Designing an antibody Fv against ribonuclease P protein component 1

The starting design is an antibody Fv that lies across a strand and the C-terminal tail of its target, archaeal ribonuclease P protein component 1.

Target: MNTIENVLKDELIGLHVEVVASKNKDQIGLKGRVVDETKNMLVIAQNSTEKKVYKAQTSFKFTLKDGQNVLVDGILLLARPEERIKKTIRKTRW

Starting design: VH: QVHLEESGGGLVKPGGSLRLSCVASGFTFSNYEMSWIRQAPGKGLEWLSYISNNGDKTSNADSMKGRFTISRDNARSSLYLQVHSLRVEDTAVYYCARYILVLGSGSPLFDHWGQGTLVTVSS VL: QSALTQPPSASGTPGQRVTISCSGSSSNSLSNAVHWYQQLPGTAPKLLIYSNSRRPSGVPDRFSGSRSGTSASLAISGLRSEDEADYYCAARDSSTGGTVFGTGTKVTVL

Predicted structure:
């Protein structure tokens, strides 16, 4: 189960996601499910198409399995999960 | 299109009670944590309370403990604030706001606000 | 609750750059990220900047935020008459675990 504390540590595949900001303005508002992930990109399935989105230029809203929504700057998602686990994150919940 | 609409404000005498409501639309209400924030006339913003998405966790500012109760009804997409023992200094516009978590920020974020409902406490 | 400190007002002529500071109080050292809200006259607050410097969709890029140590700053470049509003910073309040807002800054376009 993905929680806010685990988002950086876990694979993102299967989460519902929305692009809420991007240097590529055509991608703002893209929503769907993450179907693939590389070091630098997320692949988001929207309807019957897949769109590739660069992490570094993009801010995302993920819906976690417990229903919580979280804003994540895509630069925090760069690198493989094991490298992301080394990052210290601040508590963002009550 | 995210929309929050507060209601239930009005004129009330000191010692009185009101129930404020906030109806949500344009998003899955049950996926979001919520807060109430108020603003006295000519004054700044004051956070009042928080409620988790399923309602099992709440948090309140010290200024409202014992007098205000936050609750929600996810089936009706509605947030409530029950206010009791009202005083003149409770006169304010009361806003509901959608809380959203920002990974790594450490600070609560209110990304959408309603228009507010005015509560006036006067003899 | 202790509010974050902002100047009560700031002004400029159209096209100028205006900056607004936000500094901590005894109960909040600004160790956490700062968010900014714009409140146009007679309206509800609207999210303007989050996580010190991020702009949500629909906010013009002439609004920018920054952070240095225990102080945060909002800048409005290319000032326009529609920017006349109250601006509030906000951050976690260590005493309650909730949010504390700044005292607010009224921006006037001359």
């Amino acid at each position: 189960m993905n929680t806010i504390e685990n988002v950086l540590k876990d694979e993102l595949i299967g989460l519902h996601v929305e692009v809420v900001a991007s240097k590529n303005k055509d991608q703002i508002g893209l929503k769907g499910r993450v179907v693939d992930e590389t070091k630098n990109m997320l692949v988001i399935a929207q309807n019957s198409t897949e769109k590739k989105v660069y992490k570094a230029q993009t801010s995302f809203k993920f819906t976690l399995k417990d229903g919580q929504n979280v804003l994540v700057d895509g630069i925090l998602l760069l690198a493989r999960p094991e490298e992301r686990i080394k990052k210290t994150i601040r508590k963002t919940r009550w | 299109q995210v929309h929050l609409e507060e209601s239930g404000g009005g004129l009330v005498k000191p010692g009185g009670s009101l129930r404020l409501s906030c109806v949500a639309s344009g998003f899955t209400f049950s996926n979001y944590e919520m807060s109430w924030i108020r603003q006295a006339p000519g004054k700044g913003l004051e956070w009042l309370s928080y409620i988790s998405n399923n309602g099992d966790k709440t948090s309140n500012a010290d200024s409202m403990k014992g007098r205000f109760t936050i609750s929600r009804d996810n089936a009706r997409s509605s947030l409530y604030l029950q206010v009791h023992s009202l005083r003149v200094e409770d006169t304010a516009v009361y806003y509901c706001a959608r809380y959203i978590l920002v990974l790594g920020s450490g600070s609560p974020l209110f990304d959408h606000w309603g228009q507010g409902t005015l509560v006036t406490v006067s003899s | 609750q202790s509010a974050l400190t902002q100047p009560p007002s700031a002004s400029g002529t159209p096209g100028q750059r205006v900056t607004i500071s936000c500094s901590g109080s005894s109960s909040n050292s600004l160790s956490n990220a700062v968010h900014w809200y714009q409140q146009l006259p007679g309206t509800a607050p609207k999210l303007l900047i989050y996580s010190n410097s991020r702009r949500p969709s629909g906010v013009p890029d002439r609004f920018s935020g920054s952070r240095s140590g225990t102080s945060a700053s909002l800048a409005i470049s290319g000032l326009r008459s529609e920017d006349e509003a109250d601006y509030y910073c906000a951050a976690r309040d260590s005493s309650t675990g909730g949010t504390v807002f700044g005292t607010g800054t009224k921006v006037t376009v001359l």

Numbering runs sequentially along each chain; antibody residues are marked heavy or light. In CDR-H3, heavy Leu101 and Leu103 form backbone hydrogen bonds with target Leu71. Heavy Glu33 pairs with target Arg93, heavy Trp47 and Tyr50 rest against target Trp94, and light Arg54 pairs with target Asp73.

All structures and binding effects here are computed, not measured. Each step mutates the template, meaning the best design so far, and is compared with it.

What does heavy G104P do in CDR-H3? Predicted affinity falls. The glycine only grazes target Arg90 and Thr92, yet with proline no reliable pose emerges. The loop may need a backbone shape that proline's ring forbids.

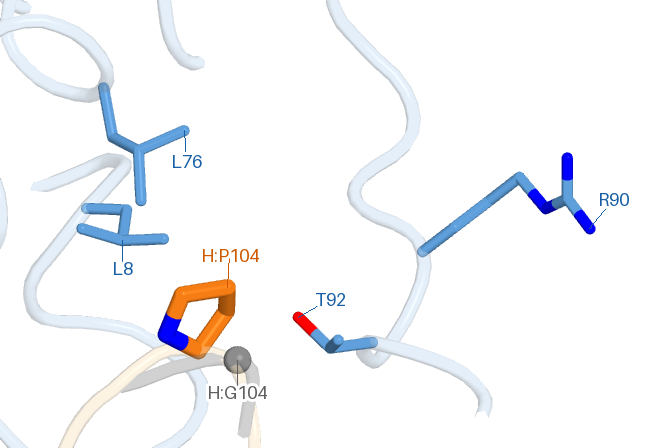
Heavy G104P near target Leu8, Leu76, Arg90 and Thr92, with the old side chain gray, the new one orange and target residues blue. Throughout, dashed lines are the polar contacts of just the one model drawn; the text counts only contacts that most of the models share.

How does heavy R98Y, at the base of CDR-H3, fare? It scores far below the template. The arginine sits near the like charge of target Lys61, so replacing it might seem helpful, but the variant cannot be placed confidently. Arginine may support the loop's shape; its target contacts do not explain the result.

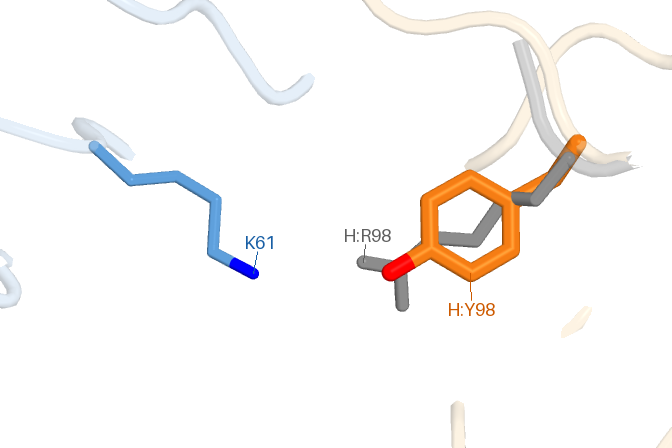
Heavy R98Y beside target Lys61.

What follows from heavy Y50D in CDR-H2? Predicted affinity hardly changes. The aspartate gives up tyrosine's packing on target Trp94 for a salt bridge to target Arg93. Heavy Glu33 picks up Trp94 while heavy Trp47 and Lys57 let go, so gains and losses plausibly cancel.

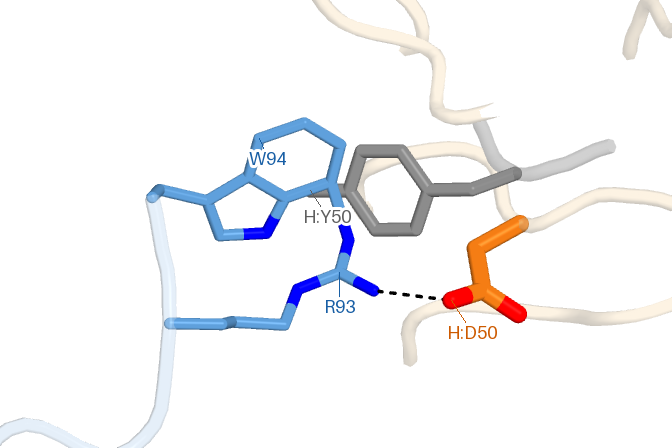
Heavy Y50D with target Arg93 and Trp94.

Does heavy Y99F in CDR-H3 matter? It scores level with the template. Tyrosine hydrogen-bonds to the backbone of target Thr92 and leans on target Trp94, whereas phenylalanine holds no steady contact. Those interactions appear dispensable here.

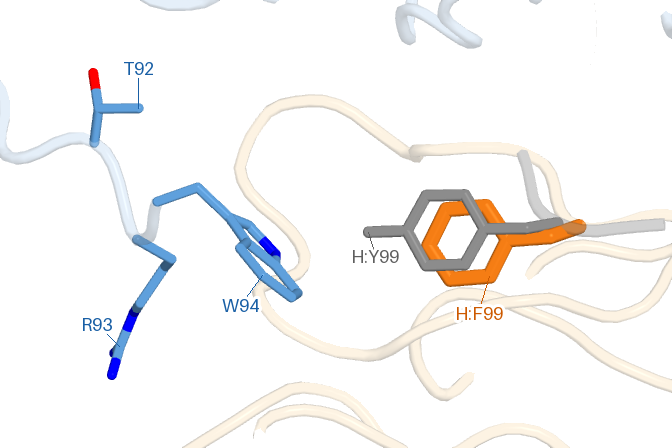
Heavy Y99F near target Thr92, Arg93 and Trp94.

What happens with heavy E33D in CDR-H1? Predicted affinity rises, and this becomes the template. The shorter acid keeps the salt bridge to target Arg93 and adds a hydrogen bond to target Gln68. Heavy Asn31 and Asn53 gain hydrogen bonds, and heavy Tyr32 switches its own from target Lys61 to Asn69. The shorter reach may let the surrounding loops seat better.

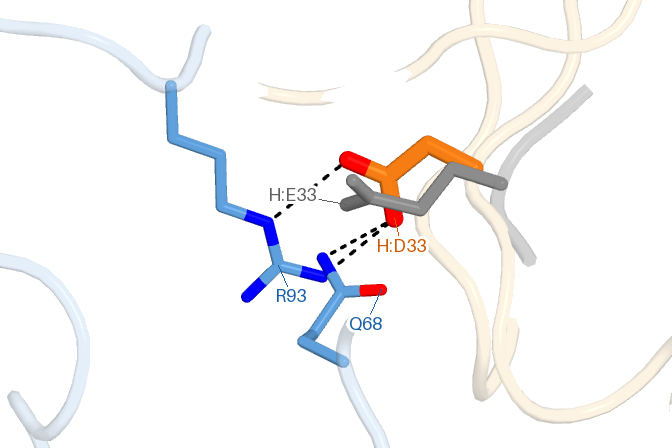
Heavy E33D with target Gln68 and Arg93.

What is the effect of heavy V102I in CDR-H3? It is predicted to weaken binding. Both side chains rest on target Leu71, so the contacts offer no clear reason.

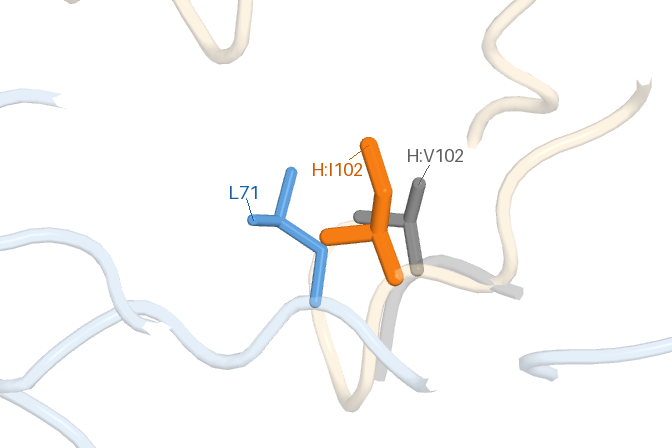
Heavy V102I against target Leu71.

How do heavy N31D, D33Y and P108N behave together? Predicted affinity drops sharply, and no dependable pose is found. In the template, these positions touch target Gly67, Gln68, Arg93 and Trp94. Losing the acid beside Arg93 is a plausible cause, but the mutations cannot be separated here.

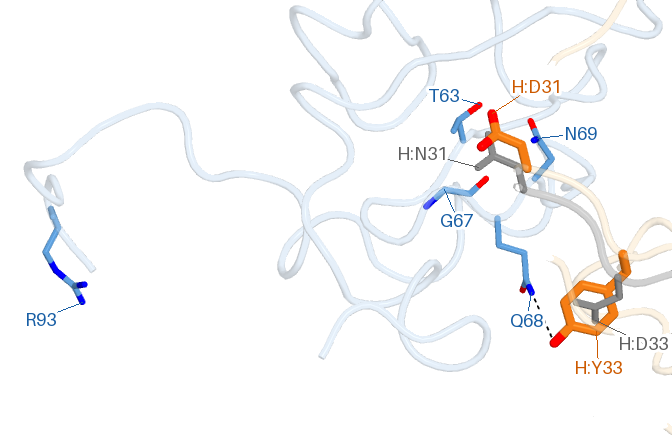
Heavy N31D and D33Y near target Gly67, Gln68, Asn69 and Arg93.

What about heavy Y32F in CDR-H1? Predicted affinity holds steady. The hydrogen bond to target Asn69 disappears while the ring stays against that residue, suggesting that the hydroxyl adds little.

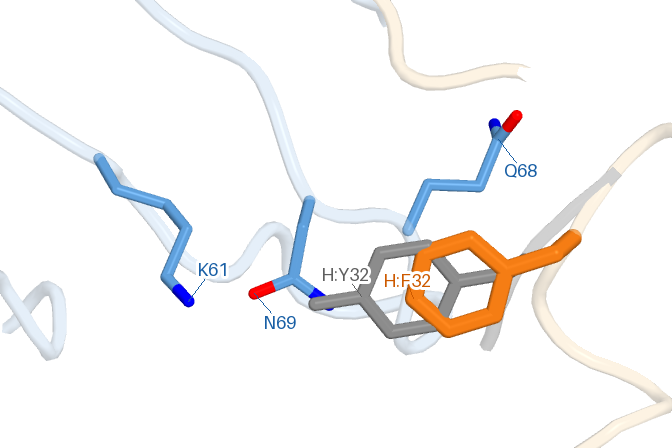
Heavy Y32F near target Lys61, Gln68 and Asn69.

What comes of heavy L103D in CDR-H3? It is predicted to destabilize the complex severely. Leucine nestles among target Val7, Leu8, Val72 and Ile89, while the aspartate variant has no trustworthy pose. Burying a charge in this hydrophobic patch probably costs too much.

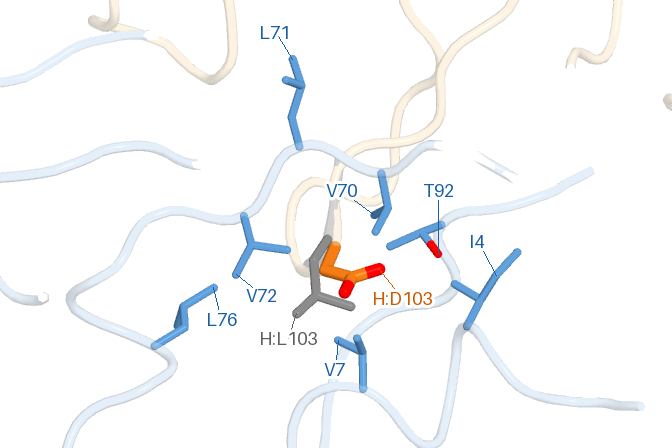
Heavy L103D, overlaid on the template's pose, among target Ile4, Val7, Leu71, Val72 and Leu76.

How does light S31H in CDR-L1 compare? It scores about the same. Either residue hydrogen-bonds to target Arg90 through its own backbone, which may explain why the swap is tolerated.

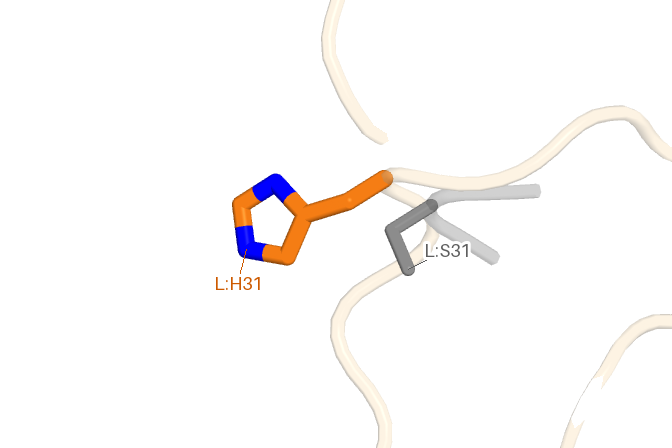
Light S31H, with no target residue close enough to draw.

What does light R54W do in CDR-L2? It is predicted to strengthen binding and is carried forward. Arginine's salt bridge to target Asp73 gives way to a hydrogen bond, and the indole spreads over target Ala21, Gln57, Thr58 and Ser59. Light Tyr50 also gains a hydrogen bond to target Ser59, and light Asp61 reaches target Lys25. Broad coverage seems to outweigh the charge pair.

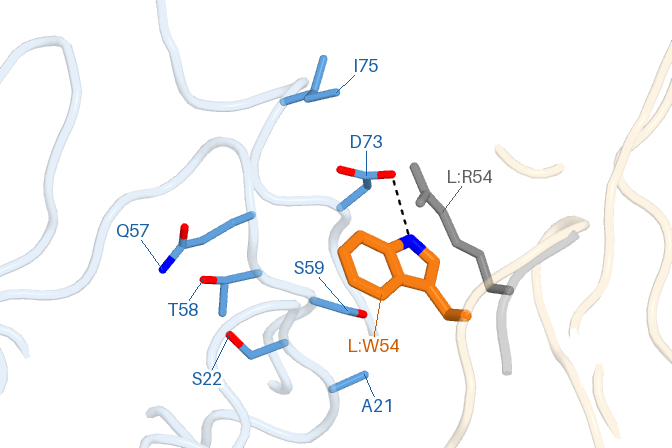
Light R54W with target Ala21, Gln57, Thr58, Ser59 and Asp73.

How does heavy V102I fare on this template? Predicted affinity is essentially unchanged, and valine stays. The contact is again target Leu71, leaving the difference from the earlier attempt unexplained.

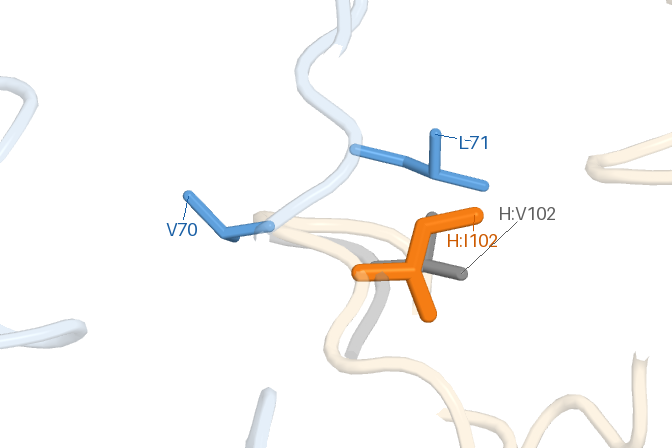
Heavy V102I beside target Val70 and Leu71.

What does heavy N31D in CDR-H1 do alone? Predicted affinity decreases. Aspartate still touches target Gly67 but loses asparagine's hydrogen bond to its backbone. The new negative charge may also sit poorly near target Asp66.

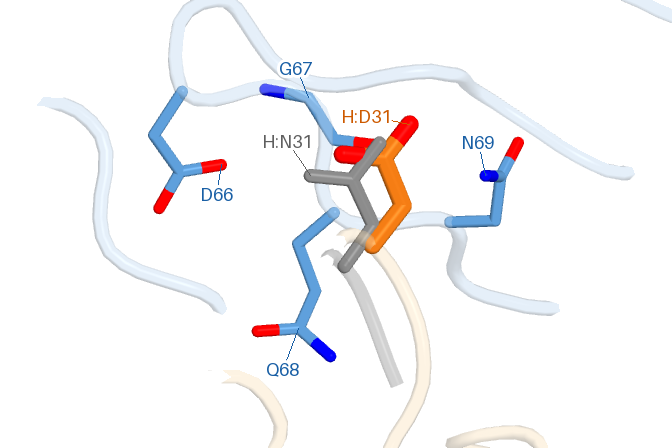
Heavy N31D near target Asp66, Gly67, Gln68 and Asn69.

What results from combining heavy N31G, Y50D and V102I? The combination scores above the template and replaces it. Heavy Gly31 trades the contact with target Gly67 for backbone hydrogen bonds to target Gln68 and Asn69, perhaps because it can approach more closely. Heavy Asp50 takes over the salt bridge to target Arg93 and still touches target Trp94, to which heavy Asp33 now hydrogen-bonds. Heavy Ile102 remains on target Leu71.

Neither Y50D nor V102I helps alone in earlier steps, but N31G is never tested alone, so the gain belongs to the set.

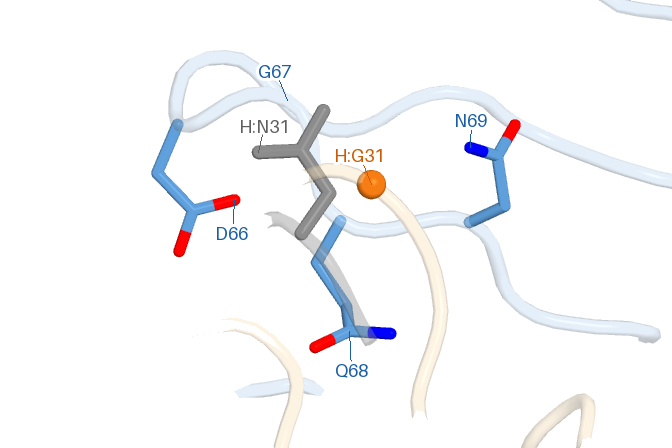
Heavy N31G near target Asp66, Gly67, Gln68 and Asn69.

What happens when heavy I100K and G104E join light S31E? Predicted affinity falls steeply, with no credible pose. Heavy Ile100 lies against target Lys61, Asn69 and Leu71, where lysine could bring repulsion and poorer packing. Heavy Gly104 and light Ser31 make backbone hydrogen bonds to target Thr92 and Arg90, respectively, and glutamate might disturb either. No single mutation can be blamed.

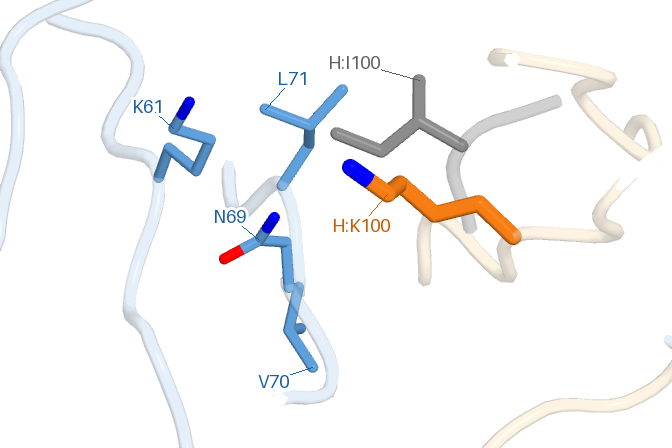
Heavy I100K near target Lys61, Asn69, Val70 and Leu71.

Does heavy S105T in CDR-H3 make a difference? Predicted affinity stays about level. Serine's backbone hydrogen bond to target Arg93 is lost, and threonine only brushes the tail from Arg90 to Arg93. That bond appears to contribute little.

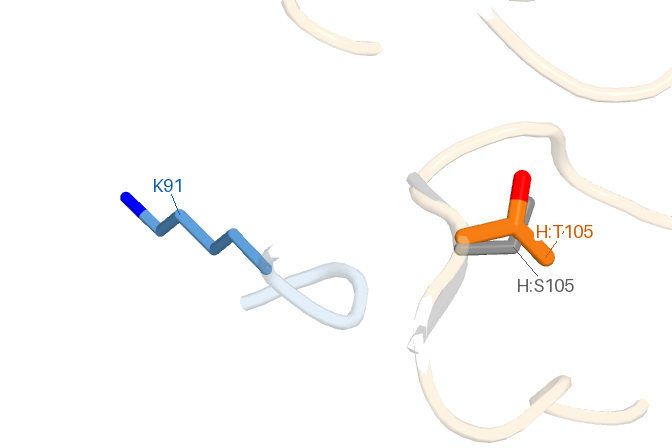
Heavy S105T near target Lys91.

What does heavy I51F in CDR-H2 change? It scores alongside the template, which is kept. Both residues only skim target Trp94, so the larger ring apparently finds little to grip.

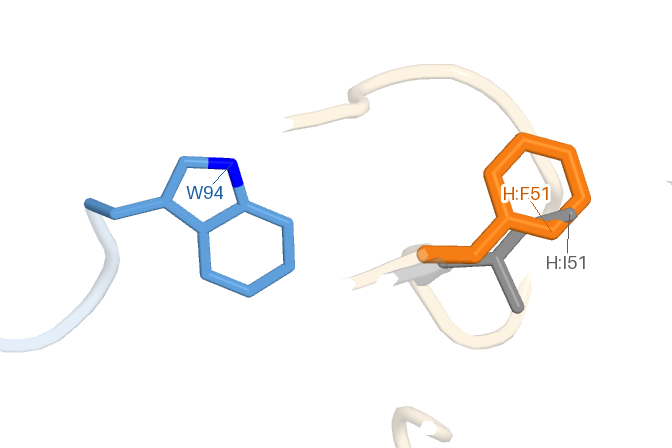
Heavy I51F near target Trp94.

The best design overall carries heavy N31G, E33D, Y50D and V102I with light R54W. It scores far above the start, and its modelled interface is confident.

Final design: VH: QVHLEESGGGLVKPGGSLRLSCVASGFTFSGYDMSWIRQAPGKGLEWLSDISNNGDKTSNADSMKGRFTISRDNARSSLYLQVHSLRVEDTAVYYCARYILILGSGSPLFDHWGQGTLVTVSS VL: QSALTQPPSASGTPGQRVTISCSGSSSNSLSNAVHWYQQLPGTAPKLLIYSNSWRPSGVPDRFSGSRSGTSASLAISGLRSEDEADYYCAARDSSTGGTVFGTGTKVTVL

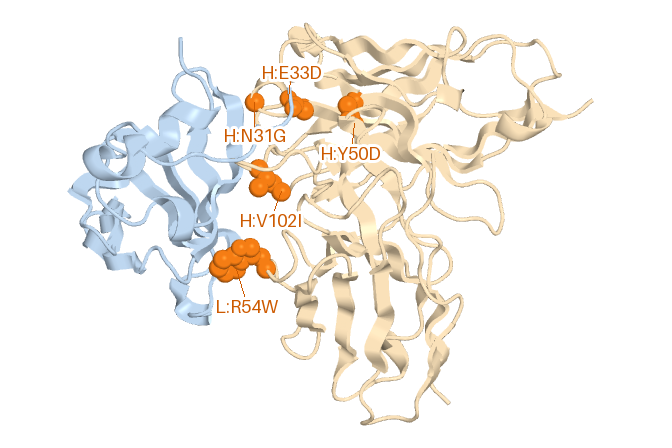
The final complex, with the target pale blue, the binder pale orange and side chains that differ from the start as orange spheres.

The predictions favor a hydrophobic CDR-H3 running along target Leu71, with heavy Leu101 and Leu103 pairing through their backbones and Leu103 filling the patch around target Leu8 and Val72. They favor short acids at heavy 33 and, in the winning combination, heavy 50, facing target Arg93 and Trp94. That combination also puts glycine at heavy 31, against target Gln68 and Asn69. At light 54, they prefer tryptophan covering the surface beside target Asp73.

The computed results argue against aspartate at heavy 103 or 31, proline at heavy 104, tyrosine in place of heavy Arg98, and charging heavy 100, heavy 104 and light 31 together. The hydroxyls of heavy Tyr32 and Tyr99 appear optional, and the individual swaps at heavy 51, heavy 105 and light 31 bring no predicted gain.